The target is an endopeptidase from an unclassified Hydrogenophaga, and the chain used here may be only one domain of it.

Target sequence: MDFFTNSEQRQAAEEQARELAAEVADLRWVMSDQRGRRFVWRQLAVAGIYRPSYTGDDRTIFNEGQRNVGLHLLSAITEHCPDEYLQMLKEHQQ
Starting binder sequence: SMSKEEIEKAIEDLLKELKKLYKKLEKEGDPSAEVVKFYIKIAEGLKKGKQPYSAKEIVRMNAKVIKKLGLRLELPQVYKQLISILLEIED

Modelled complex:
Amino acid sequence: MDFFTNSEQRQAAEEQARELAAEVADLRWVMSDQRGRRFVWRQLAVAGIYRPSYTGDDRTIFNEGQRNVGLHLLSAITEHCPDEYLQMLKEHQQ
Amino acid sequence: SMSKEEIEKAIEDLLKELKKLYKKLEKEGDPSAEVVKFYIKIAEGLKKGKQPYSAKEIVRMNAKVIKKLGLRLELPQVYKQLISILLEIED
Repeated sequence: MDFFTNSEQRQAAEEQARELAAEVADLRWVMSDQRGRRFVWRQLAVAGIYRPSYTGDDRTIFNEGQRNVGLHLLSAITEHCPDEYLQMLKEHQQ
Repeated sequence: SMSKEEIEKAIEDLLKELKKLYKKLEKEGDPSAEVVKFYIKIAEGLKKGKQPYSAKEIVRMNAKVIKKLGLRLELPQVYKQLISILLEIED
């Protein structure tokens, strides 16, 4: 690859890092407040990530799409907001 | 809160599920098997009355393992069960 391709890739990586940092900051802001944790908990419930999931159902593809959204959110929460994740679990233990 | 007997039952139920899941994922070549193996080690320790890591430490360790393997948290149900047991013991 040429010399300019390496410089362009570095700039793209730096921009992507800034965008990720902003997203993490937003997530931390949401998770820092009990109202935010209640909202997020509801979204995880809507996504169905805590339901048993079986293959072979004629609606399995649709359900997997909903789960995928929830799994991305949950992964981000456990990575960036571990203390708030535990707080959220304590608030919703039943 | 859960009684000691209820906690022991929950650990056994979780271990049964984790071992079944491990066999399936290992047979399929799914890298999530390594995450399940980690959960099994924790649950086996709990069964023996050993808890080397708090719930908070496990959440942080799991996030590092998932990131190192290039995975997401694909196993939310068993993960939630494990963390819930740890929280009950710590309570």

All structures and effects described here were computed with a structure prediction model, not measured, and may not reflect real binding.

The first mutant, made from the starting design, was R72E + P76D. It is expected to be a weaker binder. The binder's Arg72, in a loop, had hydrogen-bonded to the target's Asn68, while Pro76, in helix 5, had lain against the target's Ile49, Tyr50 and Leu71. In the mutant, Glu72 touched the target's Arg51, and Asp76 hydrogen-bonded to Tyr50 but lost Ile49 and Leu71. The pose also shifted. A likely reason is that a charged Asp suits the greasy Ile49 and Leu71 poorly, though the two substitutions cannot be separated. The starting design remained the best design so far.

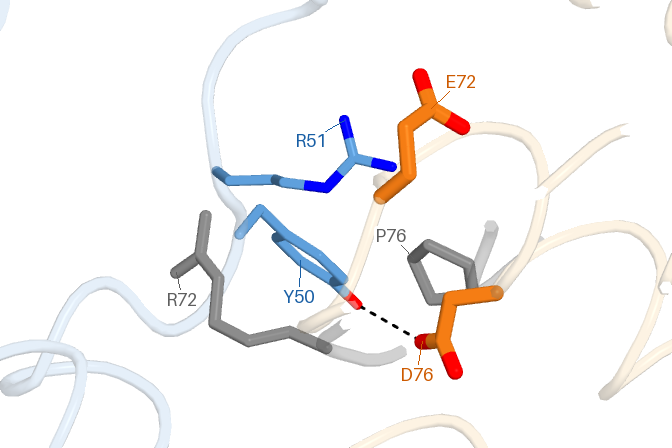
Close-up of R72E + P76D, with the old side chains gray, the new ones orange, and the target's Tyr50 and Arg51 blue. Only one of the repeated predictions is pictured each time, with dashes for its possible hydrogen bonds; some don't hold up in repeat predictions, and the text doesn't count them.

The next mutant, E8K + V65I, scored below the best design so far. Residue 8 sits in the binder's helix 1 and residue 65 in a loop, and neither made a steady contact with the target before or after. E8K swaps a negative charge for a positive one, and V65I adds a little bulk, but the contacts do not explain the drop. Neither substitution was kept.

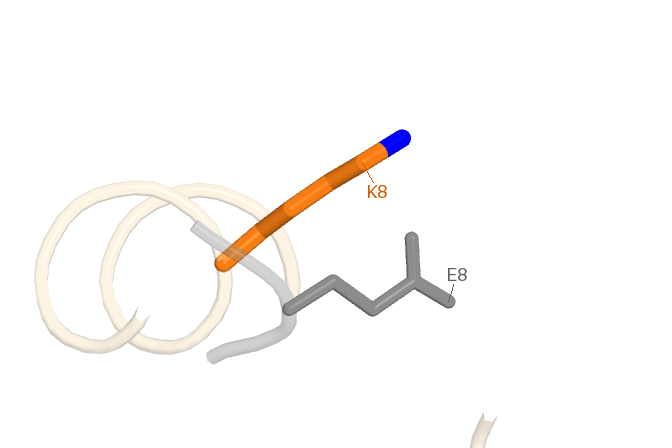
Close-up of E8K, with no target residue near enough to be drawn.

R60H + R72A followed, and its predicted affinity decreased. Arg60, in the binder's helix 3, lay against the target's Pro82, and His60 did the same. Ala72 made no steady contact, so the hydrogen bond from Arg72 to the target's Asn68 was gone; alanine's short, nonpolar side chain cannot make one. The binder's Ala63 also lost its contact with the target's Glu79. The lost bond may have contributed, but the pair does not show which substitution mattered. The starting design still stood.

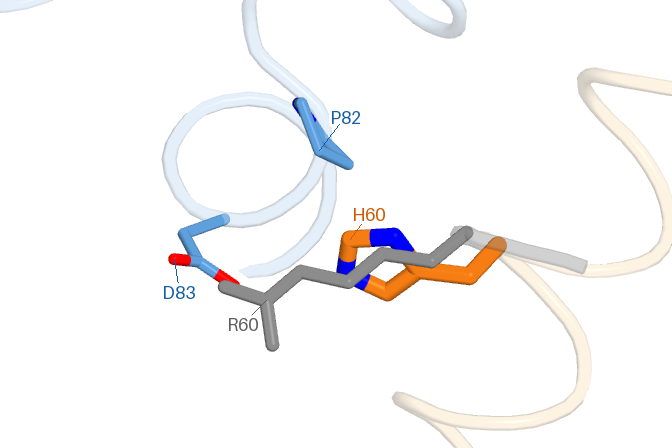
Close-up of R60H beside the target's Pro82 and Asp83.

In K67M + S84G, the substitutions fell in helices 4 and 5 of the binder. The mutant was computed to be unfavorable. Lys67 had formed a salt bridge with the target's Glu79, whereas Met67 lay against the target's Leu71 and His72. Residue 84 was only marginally close to the target's Gln93, as serine or as glycine. Uncharged methionine cannot pair with Glu79's negative charge, which may account for part of the result. Both substitutions were dropped.

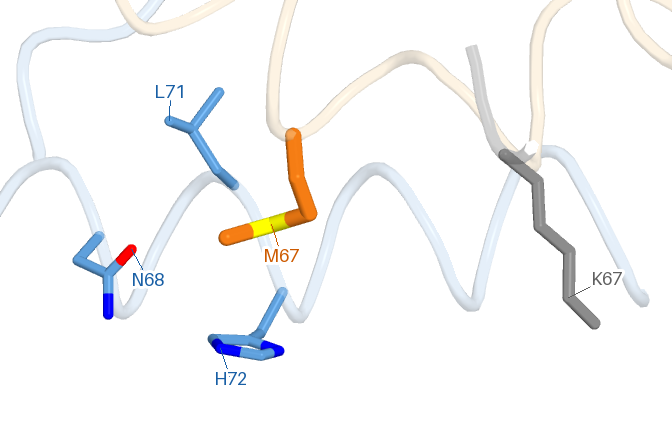
Close-up of K67M with the target's Asn68, Leu71 and His72.

K56F + K67I removed two positive charges at once, and the modelled interaction became far weaker. In the best design so far, Lys56, in helix 3, touched the target's Asp83 and Leu86 and formed a salt bridge with Asp83, while Lys67 paired with Glu79. For the mutant, the model could not settle on a reliable placement, so its new contacts cannot be read. Losing both charge pairs opposite acidic target residues is a plausible cause. The starting design was retained.

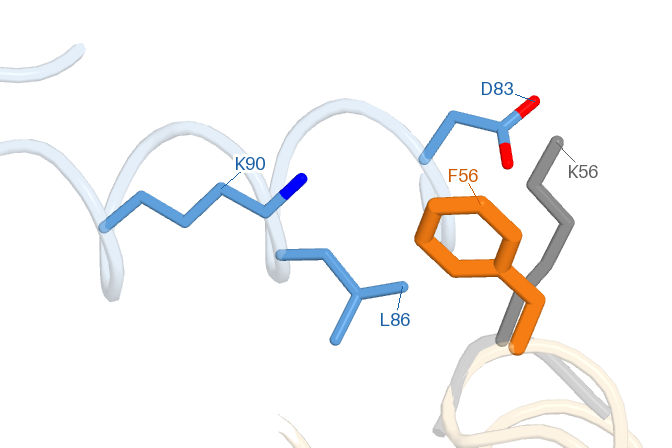
Close-up of K56F with the target's Asp83, Leu86 and Lys90.

R72V was a single substitution in the binder's loop. It scored above the best design so far and replaced it. Val72 gave up the hydrogen bond to the target's Asn68 and came only marginally near Arg67. Around it, the binder's Ile66 gained the target's Leu74, Lys67 exchanged its salt bridge with Glu79 for contact with Leu71, and the backbone of Gly70 hydrogen-bonded to Arg67. Pro76 kept Tyr50 but lost Ile49 and Leu71. Since Val72 itself touched little, the predicted gain may come from these neighboring changes. Val72 was carried forward.

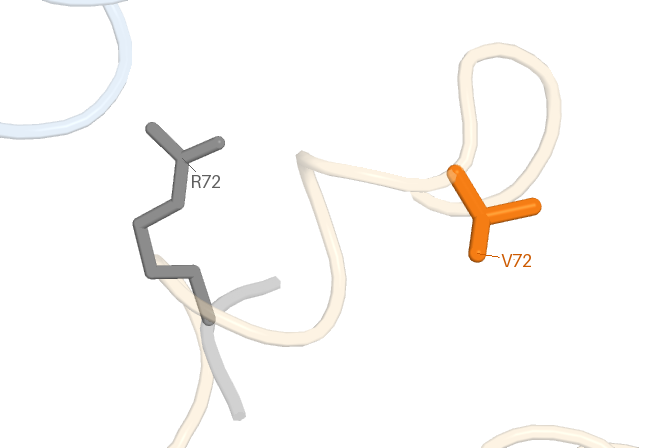
Close-up of R72V, with no target residue near enough to be drawn.

E74R + P76Q was built on that design, and it is expected to be a far weaker binder. Both residues are in the binder's helix 5. Residue 74 had no steady target contact in either form. Pro76 had touched the target's Tyr50; Gln76 touched Leu74 instead. Lys67 regained its salt bridge with Glu79, but Gly70 lost its backbone bond to Arg67 and Lys80 lost Leu89. Exchanging nonpolar proline for polar glutamine may have cost the contact with Tyr50's ring, though E74R could also be responsible. The R72V design stayed in place.

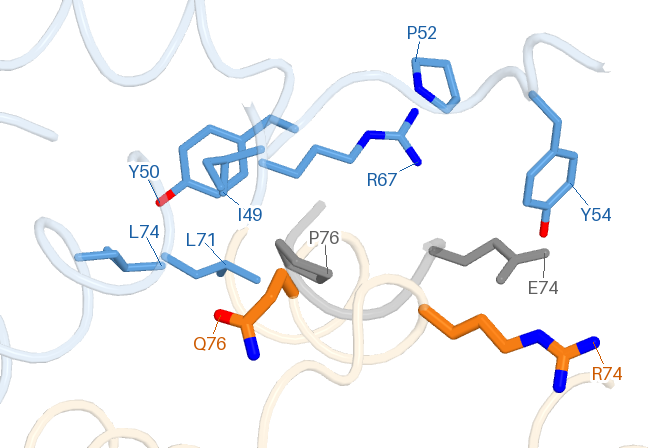
Close-up of E74R + P76Q with nearby target residues including Tyr50, Arg67 and Leu74.

The mutant L73N + S84I was computed to be less favorable than the best design so far. Leu73, in a binder loop, had touched the target's Arg59 and Arg67. Asn73 hydrogen-bonded to Arg67 through both backbone and side chain but lost Arg59. In helix 5, Ile84 made a fuller contact with the target's Gln93 than Ser84 had. Elsewhere, Gly70 lost its backbone bond to Arg67, and Leu87 lost Leu89. Added hydrogen bonds evidently did not guarantee a better prediction. Neither substitution was kept.

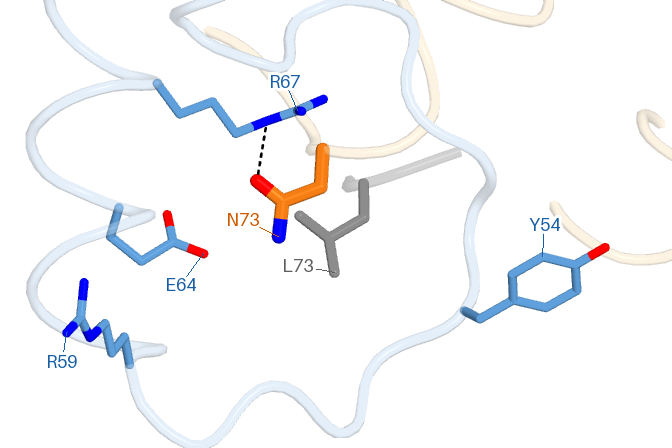
Close-up of L73N with the target's Tyr54, Arg59, Glu64 and Arg67.

With V59L + K80Q, predicted affinity decreased sharply. Val59, in helix 3, had touched the target's Thr78, Pro82, Tyr85 and Leu86; Lys80, in helix 5, had touched Tyr50 and Leu89. The model gave no dependable placement for the mutant, so the new contacts are unknown. Leucine is larger than valine and may fit poorly among so many neighbors, while glutamine lacks lysine's charge; the pair cannot say which mattered. The R72V design remained the reference.

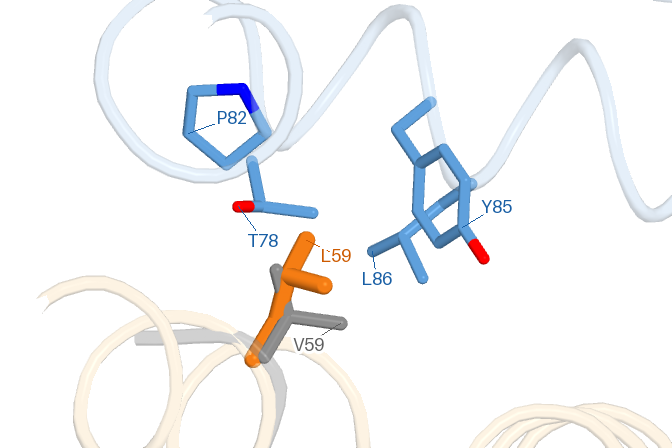
Close-up of V59L with the target's Thr78, Pro82, Tyr85 and Leu86.

I66V, a single substitution in helix 4, scored about level with the best design so far. Ile66 had touched the target's Leu74 and Ser75, and the smaller Val66 held neither steadily. The pose shifted: Lys67 regained its salt bridge with Glu79 and Arg60 gained Pro82, while Gly70 lost its backbone bond to Arg67. These gains may have offset the losses. With no clear improvement, Ile66 was kept.

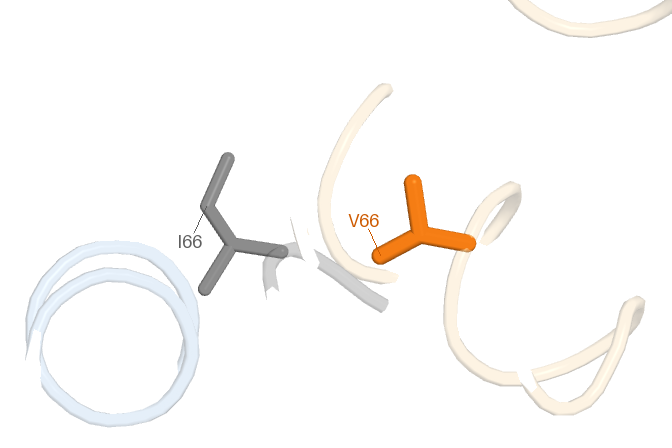
Close-up of I66V, with no target residue near enough to be drawn.

K56Y + S84I then raised predicted affinity, and the mutant became the best design so far. Tyr56 gave up the salt bridge between Lys56 and the target's Asp83, but it touched Pro82, Asp83 and Leu86. Ile84 again lay against Gln93. Tyrosine's aromatic ring offers a broad surface to Pro82 and Leu86, which may compensate for the lost charge pair. Credit belongs to the pair, since neither substitution was tried alone. Both were carried forward.

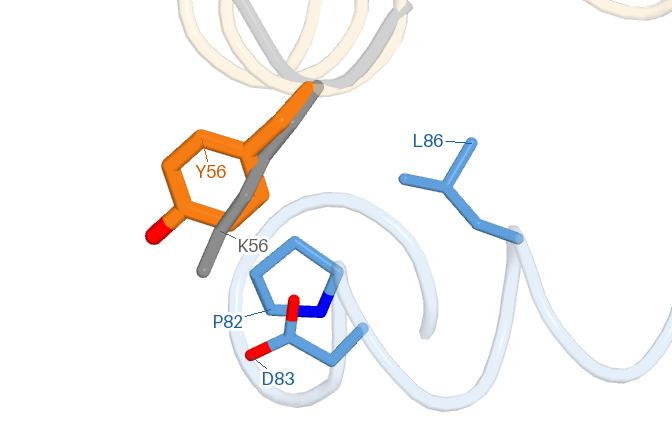
Close-up of K56Y with the target's Pro82, Asp83 and Leu86.

L73H + I83L came next. The modelled interaction grew stronger again, and this mutant took over as the best design so far. His73 kept contact with the target's Arg59 and Arg67 and hydrogen-bonded to Glu64, although Leu73's contact with Tyr54 and backbone bond to Arg67 were lost. In helix 5, Leu83 touched Tyr85 as well as Leu89, where Ile83 had reached only Leu89. A polar histidine suits this charged patch, and that may have helped, but the gain is shared with I83L. Both substitutions were kept.

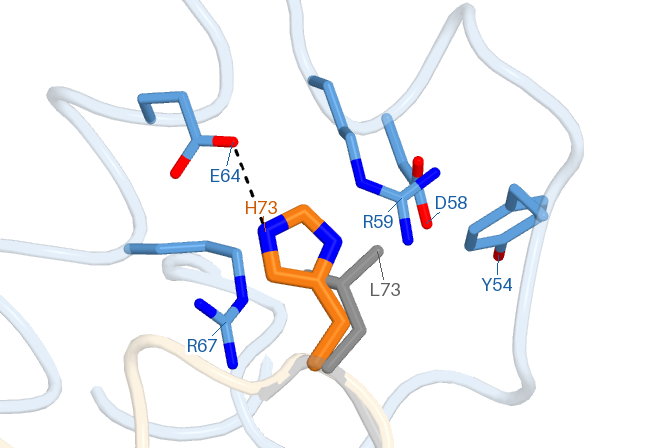
Close-up of L73H with the target's Tyr54, Asp58, Arg59, Glu64 and Arg67.

I58V + Q77R is expected to be a weaker binder than that design. Ile58, in helix 3, had no steady target contact, and neither did Val58. Arg77, in helix 5, touched the target's Tyr50 more fully than Gln77 had. His73 gained a backbone hydrogen bond to Arg67, and Glu74 gained a hydrogen bond to Ser53, but Ala63 lost Glu79 and Lys67 lost Leu71. This mixed exchange does not clearly explain the result. Ile58 and Gln77 were retained.

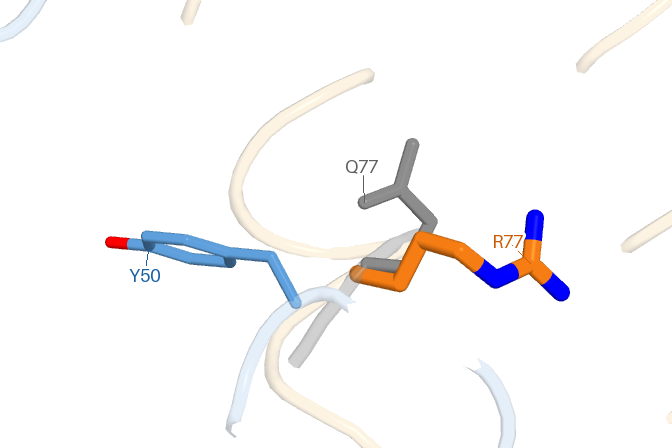
Close-up of Q77R beside the target's Tyr50.

V59I + I84L made small changes in shape between nonpolar side chains, and the mutant scored below the best design so far. Ile59 touched the same four target residues as Val59: Thr78, Pro82, Tyr85 and Leu86. Leu84 kept Gln93 and added Leu89. However, Ala63 lost Glu79 and Leu83 lost Tyr85. Extra bulk may have disturbed these neighbors, but the pair leaves the source open. Val59 and Ile84 stayed.

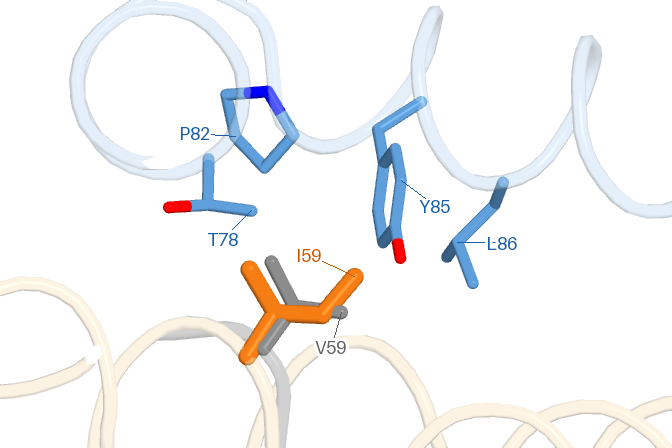
Close-up of V59I with the target's Thr78, Pro82, Tyr85 and Leu86.

L75F, a lone substitution in helix 5, was computed to be highly unfavorable. Neither Leu75 nor Phe75 made a steady target contact, yet the pose shifted. Val59 lost Tyr85, and Ile66 lost both Leu74 and Ser75, while Lys67 gained a salt bridge with Glu79. The lost nonpolar contacts may underlie the predicted drop, but why this substitution moved the pose is not evident. Leu75 was kept.

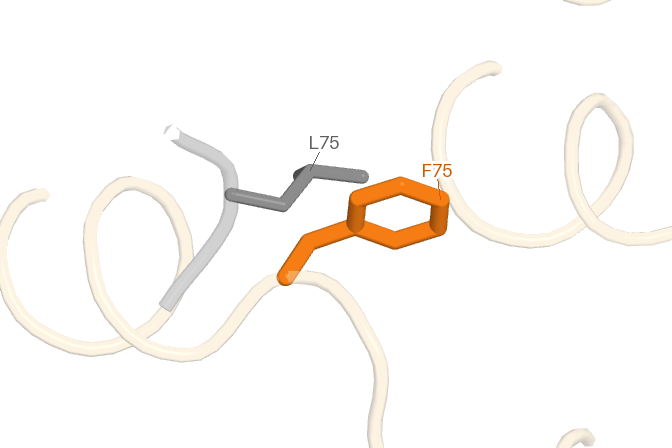
Close-up of L75F, with no target residue near enough to be drawn.

V35I, in the binder's helix 2, left predicted affinity essentially unchanged. Residue 35 had no steady target contact in either form, and the only recorded difference was a new contact between Lys67 and the target's Ser75. An added carbon away from the interface would be expected to matter little. Val35 remained.

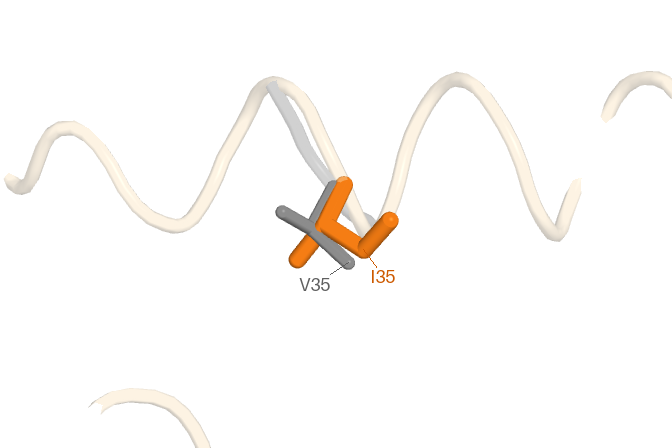
Close-up of V35I, with no target residue near enough to be drawn.

L75F + Q77R brought back two substitutions already seen, now together, and its score was practically equal to that of the best design so far. Phe75 still made no steady target contact, and Arg77 was only marginally near Tyr50. Tyr79 gained the target's Tyr85 while Leu83 lost it, and His73 gained a backbone bond to Arg67. The large predicted drop seen with L75F alone did not recur; the contacts do not show why, so that penalty should be treated cautiously. The mutant was not adopted.

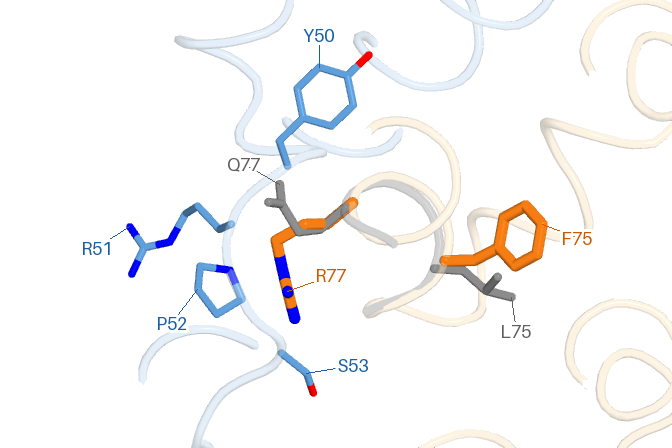
Close-up of L75F + Q77R with the target's Tyr50, Arg51, Pro52 and Ser53.

The best design overall was therefore the L73H + I83L mutant, which differs from the start by K56Y, R72V, L73H, I83L and S84I. It is predicted to bind far more strongly than the starting design.

Final binder sequence: SMSKEEIEKAIEDLLKELKKLYKKLEKEGDPSAEVVKFYIKIAEGLKKGKQPYSAYEIVRMNAKVIKKLGLVHELPQVYKQLLIILLEIED

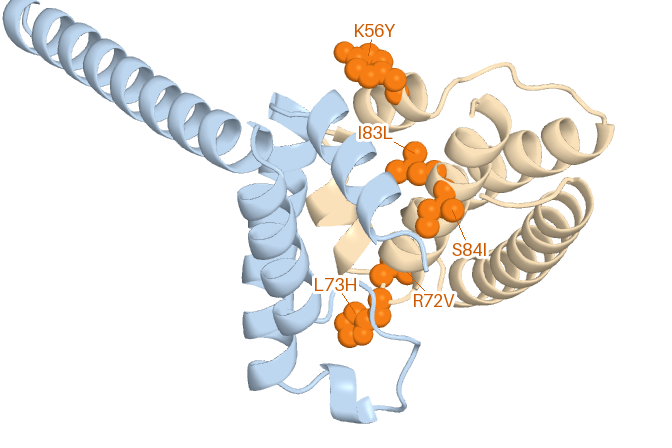
The whole final complex, with the target pale blue, the binder pale orange, and the side chains that differ from the start shown as orange spheres.

For this target, the predictions favor a binder with a largely nonpolar face and a few well-placed polar groups. In helix 3, Tyr56 and Val59 meet the target's Pro82 and its neighbors; both larger replacements at 59, leucine and isoleucine, appeared in weaker-scoring pairs. In helix 5, Pro76 serves Tyr50, Leu83 and Leu87 cover Tyr85, Leu86 and Leu89, and Ile84 meets Gln93. Polar or charged replacements for Pro76 are best avoided, although both were tested alongside other substitutions.

Near the target's Arg59, Glu64 and Arg67, a polar side chain that can hydrogen-bond, such as His73, looks suitable, but polarity alone is not enough, since the Asn73 pair scored lower. Lys67 and Lys80 are worth keeping, as every mutant that replaced either one fared worse, always with a second substitution. At position 72, valine has the clearest support, because it was tested alone. The benefits of Tyr56, His73, Leu83 and Ile84 remain shared within their pairs. Finally, positions without target contact still deserve care: V35I was neutral, while L75F gave conflicting predictions.